# A helical minibinder against precorrin-2 dehydrogenase

The starting design is a 68-residue minibinder that lays two helices and their connecting loop against precorrin-2 dehydrogenase from Nitrososphaerota.

Target: MIVDLNLQEKSVIVIGGGNEAQKRINSLMNQECNITVISDKVTPQITKLAKLKKIQLKKQKIQDTKFISEFKPDIIITTTNDKKLNQNIINAGKKKKIITYSSDNPEESDFSNPAIIDFEKMIQIAIFTGGRSPAMSKKLKKKSERVFKKIITKEDISQIKIQKIARDATKEKIATPAERKACLSSIMADNEIDQLIKDGQMKKAEKRAITIVRNWK

Starting design: DEFAESWLENAKSVAKKLEDGDDEDEDFLREMARQNIELYAEFKDEVKDPALLAEVEKYANKLKALLQ

Predicted starting complex, target first:
Amino acid sequence: MIVDLNLQEKSVIVIGGGNEAQKRINSLMNQECNITVISDKVTPQITKLAKLKKIQLKKQKIQDTKFISEFKPDIIITTTNDKKLNQNIINAGKKKKIITYSSDNPEESDFSNPAIIDFEKMIQIAIFTGGRSPAMSKKLKKKSERVFKKIITKEDISQIKIQKIARDATKEKIATPAERKACLSSIMADNEIDQLIKDGQMKKAEKRAITIVRNWK
Amino acid sequence: DEFAESWLENAKSVAKKLEDGDDEDEDFLREMARQNIELYAEFKDEVKDPALLAEVEKYANKLKALLQ
Repeated sequence: MIVDLNLQEKSVIVIGGGNEAQKRINSLMNQECNITVISDKVTPQITKLAKLKKIQLKKQKIQDTKFISEFKPDIIITTTNDKKLNQNIINAGKKKKIITYSSDNPEESDFSNPAIIDFEKMIQIAIFTGGRSPAMSKKLKKKSERVFKKIITKEDISQIKIQKIARDATKEKIATPAERKACLSSIMADNEIDQLIKDGQMKKAEKRAITIVRNWK
Repeated sequence: DEFAESWLENAKSVAKKLEDGDDEDEDFLREMARQNIELYAEFKDEVKDPALLAEVEKYANKLKALLQ
């Protein structure tokens, strides 16, 4: 099942510091989770993130599963070259009902990383073949991306930003979910907002959206 | 200079994989190249060894070219 998981404030441990670890960290950076990397060697990008205090880094080579009891994470991602260690981490995580992922054993992992088409971190499209063919997922991503780049516009992304601002305002000003939905639909259909977006006047478009909310009956 | 040497090792690897063009991780490698260019701008003036700095600048320019 494909989901957008809310990881806000969750504790995620990444074992390993190479390219696989970096890929997982890159996908986690926008999730507002607490990332701890444990590895004796890391990429320079991981070093920078730790220096900026965007992640925690523990310079240590993990050789057993003892860190699980010490850190009690919500999610474990293991990316080491040691297949036995990775398997032991998965098994220990499963025993404690912790969500686990191993880059070298996706079949026993609790989640998968689908092929993602991403538009400014505002729209994500996932292609997943049930683990049958990562190669076909990559091929279909490449084919589909060309089509989605033609039909998803910068104006659509701008509208999503406006909708978020308006939605937050409706929670203050409009009592019922049905009327909030009606208001937001009206904003989406508003021709003046559409024109302001096309003219690159995002602040004015946002201001008009808020005015529509405040005046909503 | 220890960070600059680590950066250079990573930048060489990223550049080679991008040049080969057949890597399954092209989107990731392009992002790594962008991040390496940002890091270069931050540390280049702190590199003490002139030979190391020359290598670092060579690969920063190479990564910039590969992203175009």

On the binder's first helix, F3 and N10 rest on target P44. On its second, F28 covers target N19, Q22 and K23, while M32, Q35, N36 and L39 gather around target Q45. Acidic side chains meet the target's lysines: binder D25, D27 and E42 pair with K23, K141 and K48, respectively.

All structures and outcomes here are computed, and none has been confirmed by experiment. Each mutant is made from, and compared with, the working design, meaning the best one so far.

## The helices around target P44

The first mutant is F3L/D23L. Binder F3 lies against target P44 and T47, while D23, in the loop, has no steady partner. The effect on predicted binding is detrimental. L3 keeps P44 but loses T47, and L23 only grazes target K138 and K142. Leucine may be too small to span the patch, though the loop substitution could also contribute.

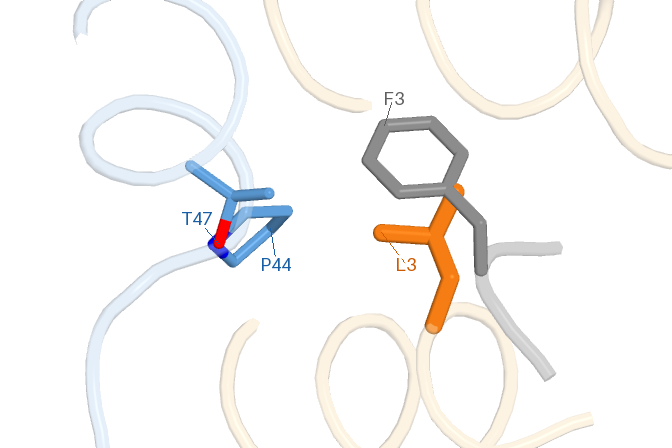
F3L beside target P44 and T47, with the old side chain gray, the new one orange and target residues blue. These views use one predicted model apiece and draw its polar contacts as dashes; the discussion ignores those that don't recur across predictions.

In L39V/E42K, the binder's original leucine touches target P44, Q45 and K48, and its glutamate pairs with that same lysine. The computed verdict is a severely impaired binder. The complex cannot be placed reliably, so there are no new contacts to read. Shorter packing and a positive charge facing K48 are both plausible causes.

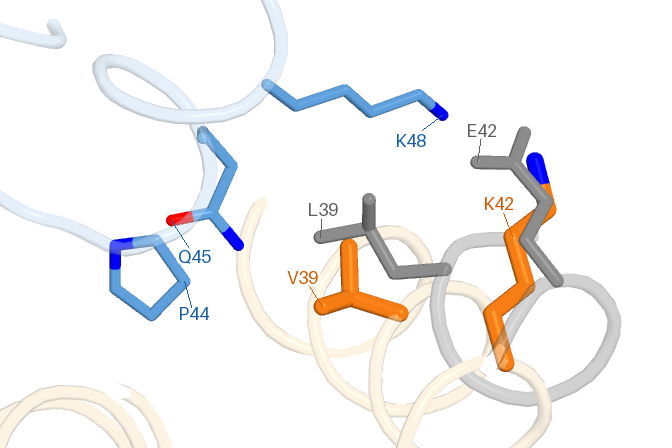
L39V/E42K with target P44, Q45 and K48.

F3G removes the binder's ring from target P44 and T47, with no accompanying substitution. It is predicted to disfavor binding. G3 makes no lasting contact, and binder E24 loses its backbone hydrogen bond to target K138. Binder N10 gains a hydrogen bond to target N19, apparently too little to replace the nonpolar packing.

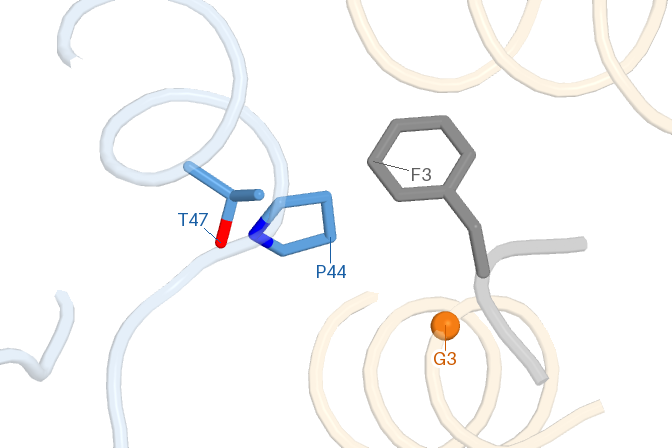
F3G with target P44 and T47.

## Target N19 and the lysines by the loop

N10H/F28G replaces the binder's asparagine on target P44 and its phenylalanine on target N19, Q22 and K23. The effect on modelled binding is favorable, and both substitutions enter the working design. H10 hydrogen-bonds to N19 and lies against target T43 and P44, while G28 just brushes K23.

The surroundings rearrange too. Binder D23 and E26 gain salt bridges to target K23 and K138, and binder M32 shifts from target Q45 to N19. The hydrogen bonds from binder E24 to K138 and binder N36 to Q45 disappear. Removing the bulky ring may let the acidic segment settle against the lysines, but this pair cannot apportion the credit.

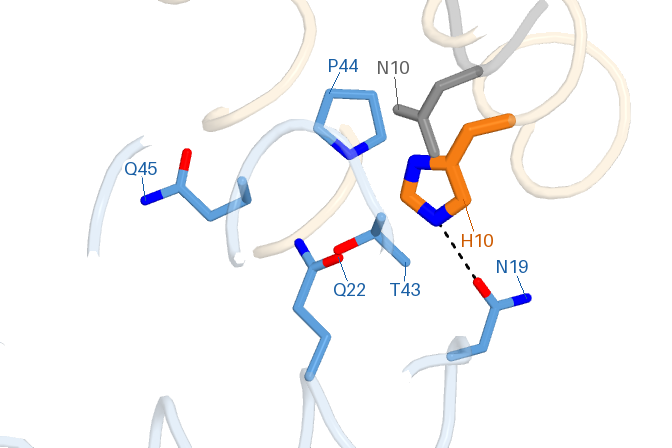
N10H with target N19, Q22, T43, P44 and Q45.

E26R reverses the charge of a binder residue that pairs with target K138 and K142. The prediction is a roughly equivalent binder, so E26 stays. R26 finds no stable partner, while binder D23 gains a backbone hydrogen bond to K138. Perhaps that compensates, or perhaps these salt bridges contribute little.

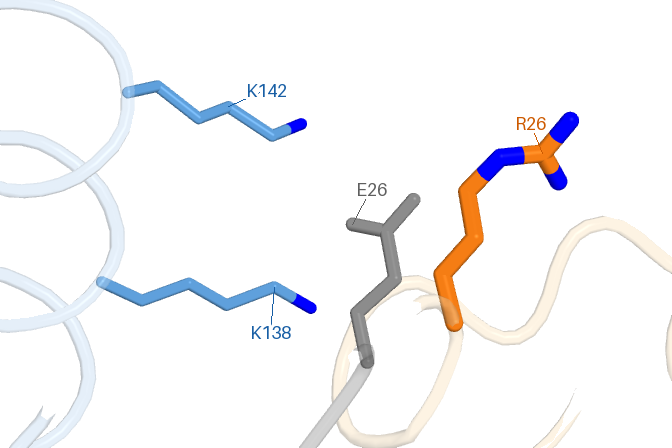
E26R with target K138 and K142.

## Target V42 to K48, and the binder's loop

In S6H/A11T, binder S6 only skims target P44 and A11 has no consistent contact. The pair is predicted to favor binding and is carried forward. H6 rests on P44 and hydrogen-bonds to the backbone of target V42, while T11 stays off the target. Histidine's longer reach is the likelier explanation, though it is never tested alone.

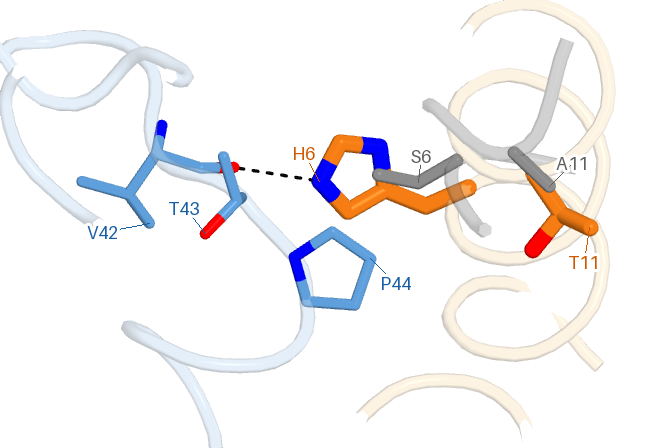
S6H/A11T with target V42, T43 and P44.

E24P alters a binder loop residue in glancing contact with target P134 and K138. Its effect on computed binding is about neutral, and it is not kept. P24 still brushes K138, suggesting a peripheral position that tolerates a stiffer backbone.

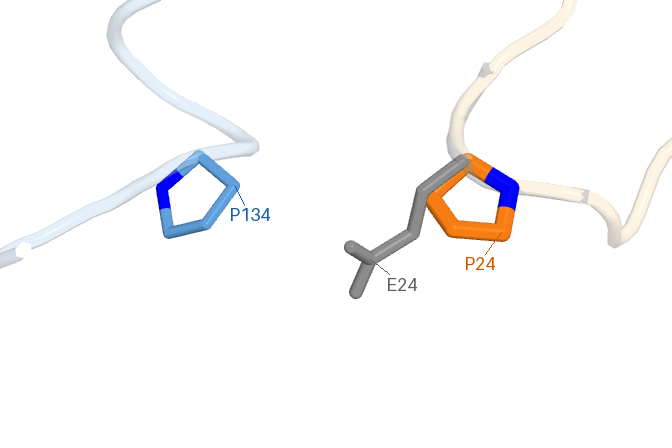
E24P with target P134.

F3I/L18F changes the binder's ring on target P44 and T47, along with a leucine that has no regular target contact. The verdict is a binder predicted to be impaired. Neither new side chain engages the target. Binder H6 picks up target T43, but binder W7 loses the packing on P44 that it has in the working design. Branched isoleucine probably replaces a flat ring poorly, although F18 could be acting through the binder's fold.

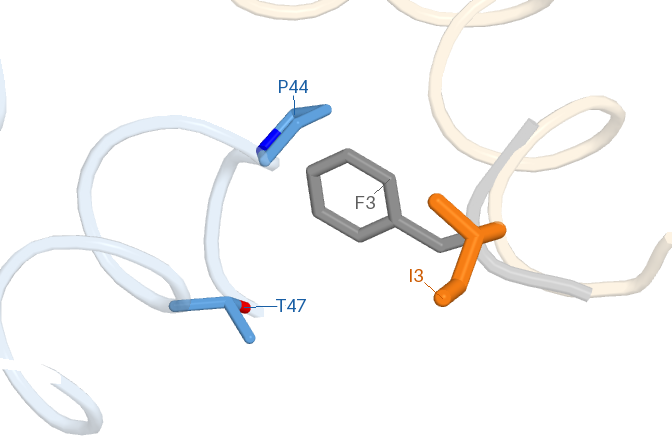
F3I with target P44 and T47.

E38D shortens a binder side chain that scarcely reaches target K48. It has an essentially neutral influence on predicted binding, and E38 remains. D38 loses that marginal contact, which presumably matters little, and binder E31 now touches target N26.

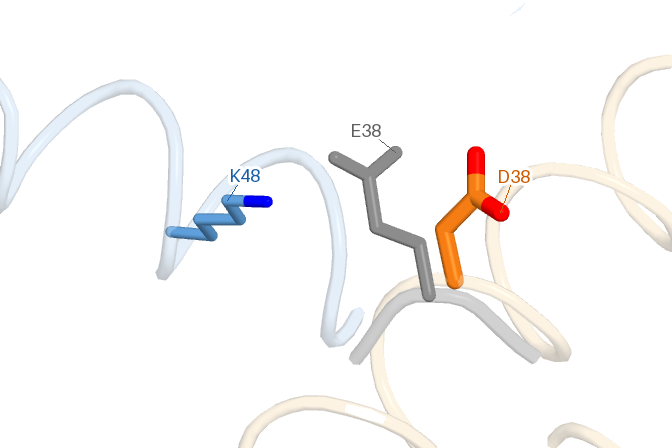
E38D with target K48.

F3N/W7F replaces two binder aromatics on target P44, the first of which also covers target T47. The modelled effect on binding is detrimental. N3 merely grazes target K51, and F7 hardly reaches P44. Aromatic faces pack well against proline, and either substitution could erode that cover.

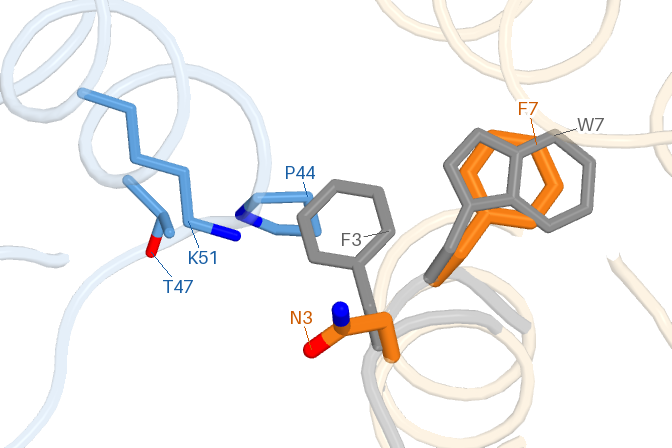
F3N/W7F with target P44, T47 and K51.

F3M/E38I exchanges the binder's ring on target P44 and T47 and its glutamate near target K48. The predicted verdict is a greatly impaired binder. M3 holds P44 but not T47, binder W7 comes off P44, and I38 only skims K48. The loss of aromatic packing fits the other F3 mutants, but the contacts do not explain why this drop is so large.

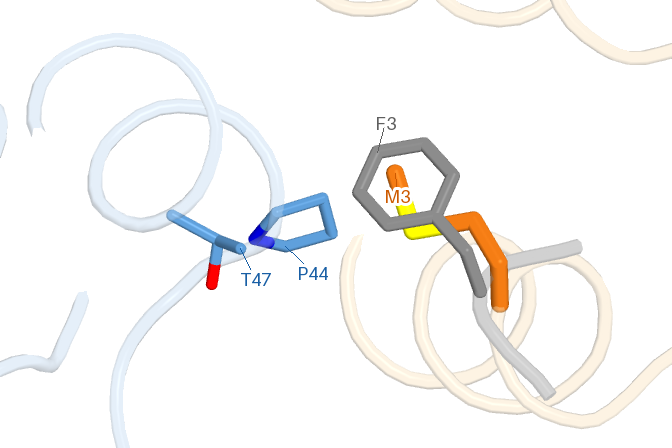
F3M with target P44 and T47.

## Between target N19, K23 and T43

Next is H10L/D25E. Binder H10 bonds to target N19 and touches T43 and P44, while binder D25 lies against target K23 in a salt bridge. The pair is expected to disfavor binding strongly. Locally, much survives: L10 keeps the packing and has a backbone hydrogen bond with N19, E25 holds K23 and adds target R24, and binder G21 gains a backbone bond to target K138. However, binder H6 loses target V42 and P44, and binder F3 loses target T47, suggesting that the first helix is displaced.

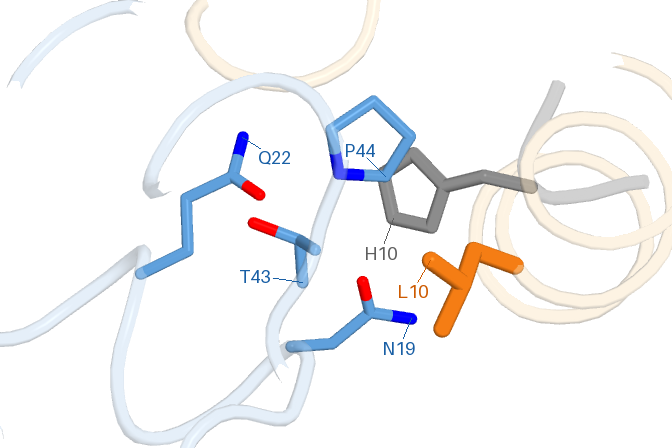
H10L with target N19, Q22, T43 and P44.

M32I changes the binder's methionine on target N19 and Q22. Its effect on predicted binding is favorable, and it joins the working design. I32 keeps both contacts and adds target K23. The more rigid, branched side chain seems to fit this surface better, even though binder D23 now sits near the like charge of target E20.

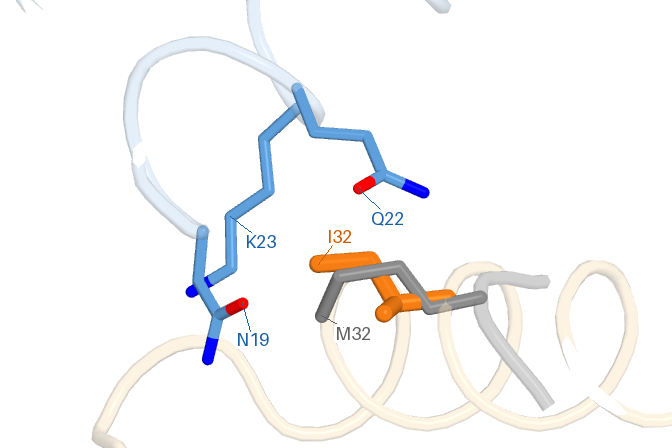
M32I with target N19, Q22 and K23.

H10N restores the binder's original asparagine where histidine meets target N19, T43 and P44. The computed verdict is an approximately equivalent binder, so H10 stays. N10 retains the N19 hydrogen bond and P44 contact but loses T43, while binder D25 gains a salt bridge to target R24. Histidine appears dispensable in this background, hinting that F28G mattered in the earlier pair.

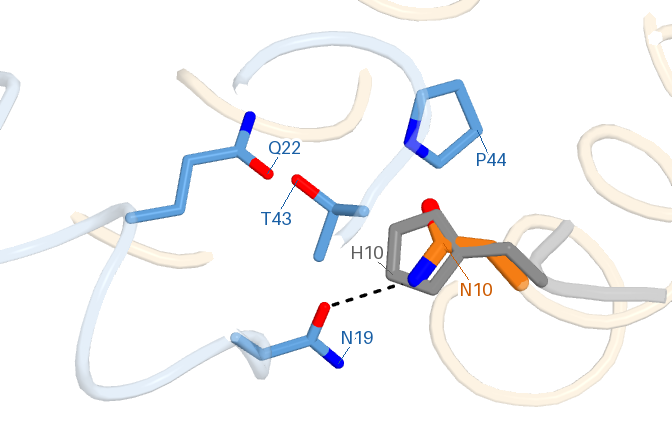
H10N with target N19, Q22, T43 and P44.

H6Q/H10F replaces both binder histidines, which hydrogen-bond to target V42 and N19 and share target P44. It is predicted to disfavor binding sharply. Q6 only brushes V42 and P44, while F10 spreads over target G18, K41, V42 and T43, with a backbone bond to N19. Binder E9, D25 and E31 gain contacts with target K41, R24 and N26, respectively, but binder F3 again leaves target T47. As with H10L/D25E, the new contacts seem unable to offset a disturbed first helix.

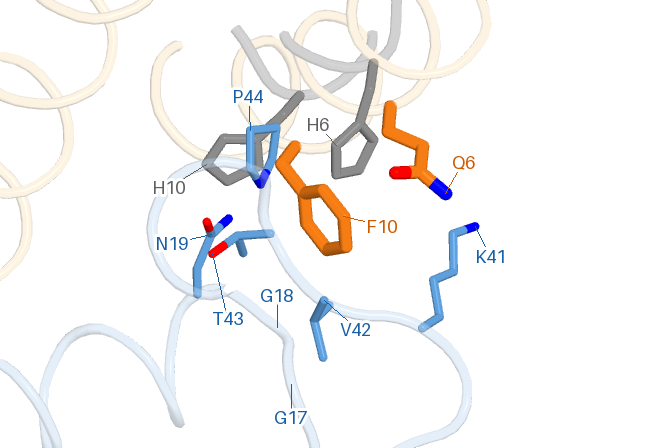
H6Q/H10F with target G17, G18, N19 and K41 through P44.

## The interface as a whole

The best design carries S6H/N10H/A11T/F28G/M32I. It is predicted to bind far better than the start, and its interface is modelled with confidence.

Final design: DEFAEHWLEHTKSVAKKLEDGDDEDEDGLREIARQNIELYAEFKDEVKDPALLAEVEKYANKLKALLQ

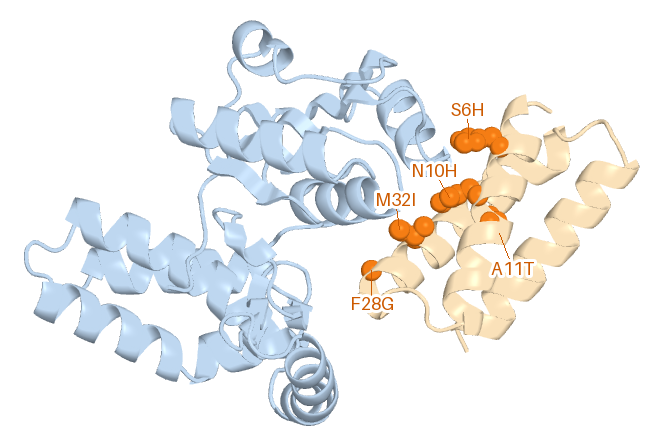
The final complex, with the target pale blue, the binder pale orange and side chains that differ from the start as orange spheres.

The predictions favor a binder that surrounds target P44 with rings: F3, which also reaches target T47, W7, and H6, which bonds to the target backbone at V42. Binder position 10 suits histidine or asparagine, hydrogen-bonded to target N19. On the second helix, they favor isoleucine at 32, alongside glycine at 28, with Q35 bonding to target Q22 and N26, and L39 and E42 retained against target K48. Acidic binder residues 23, 25 and 27 complement target K23 and K141, though none is tested alone. Binder positions 24, 26 and 38 each tolerate the single substitution tried.

The clearest thing to avoid is replacing F3, since every mutant that does so is predicted to bind worse. On the evidence of paired substitutions only, the predictions also argue against a large hydrophobic residue at 10, and against shortening L39 while reversing the charge at 42.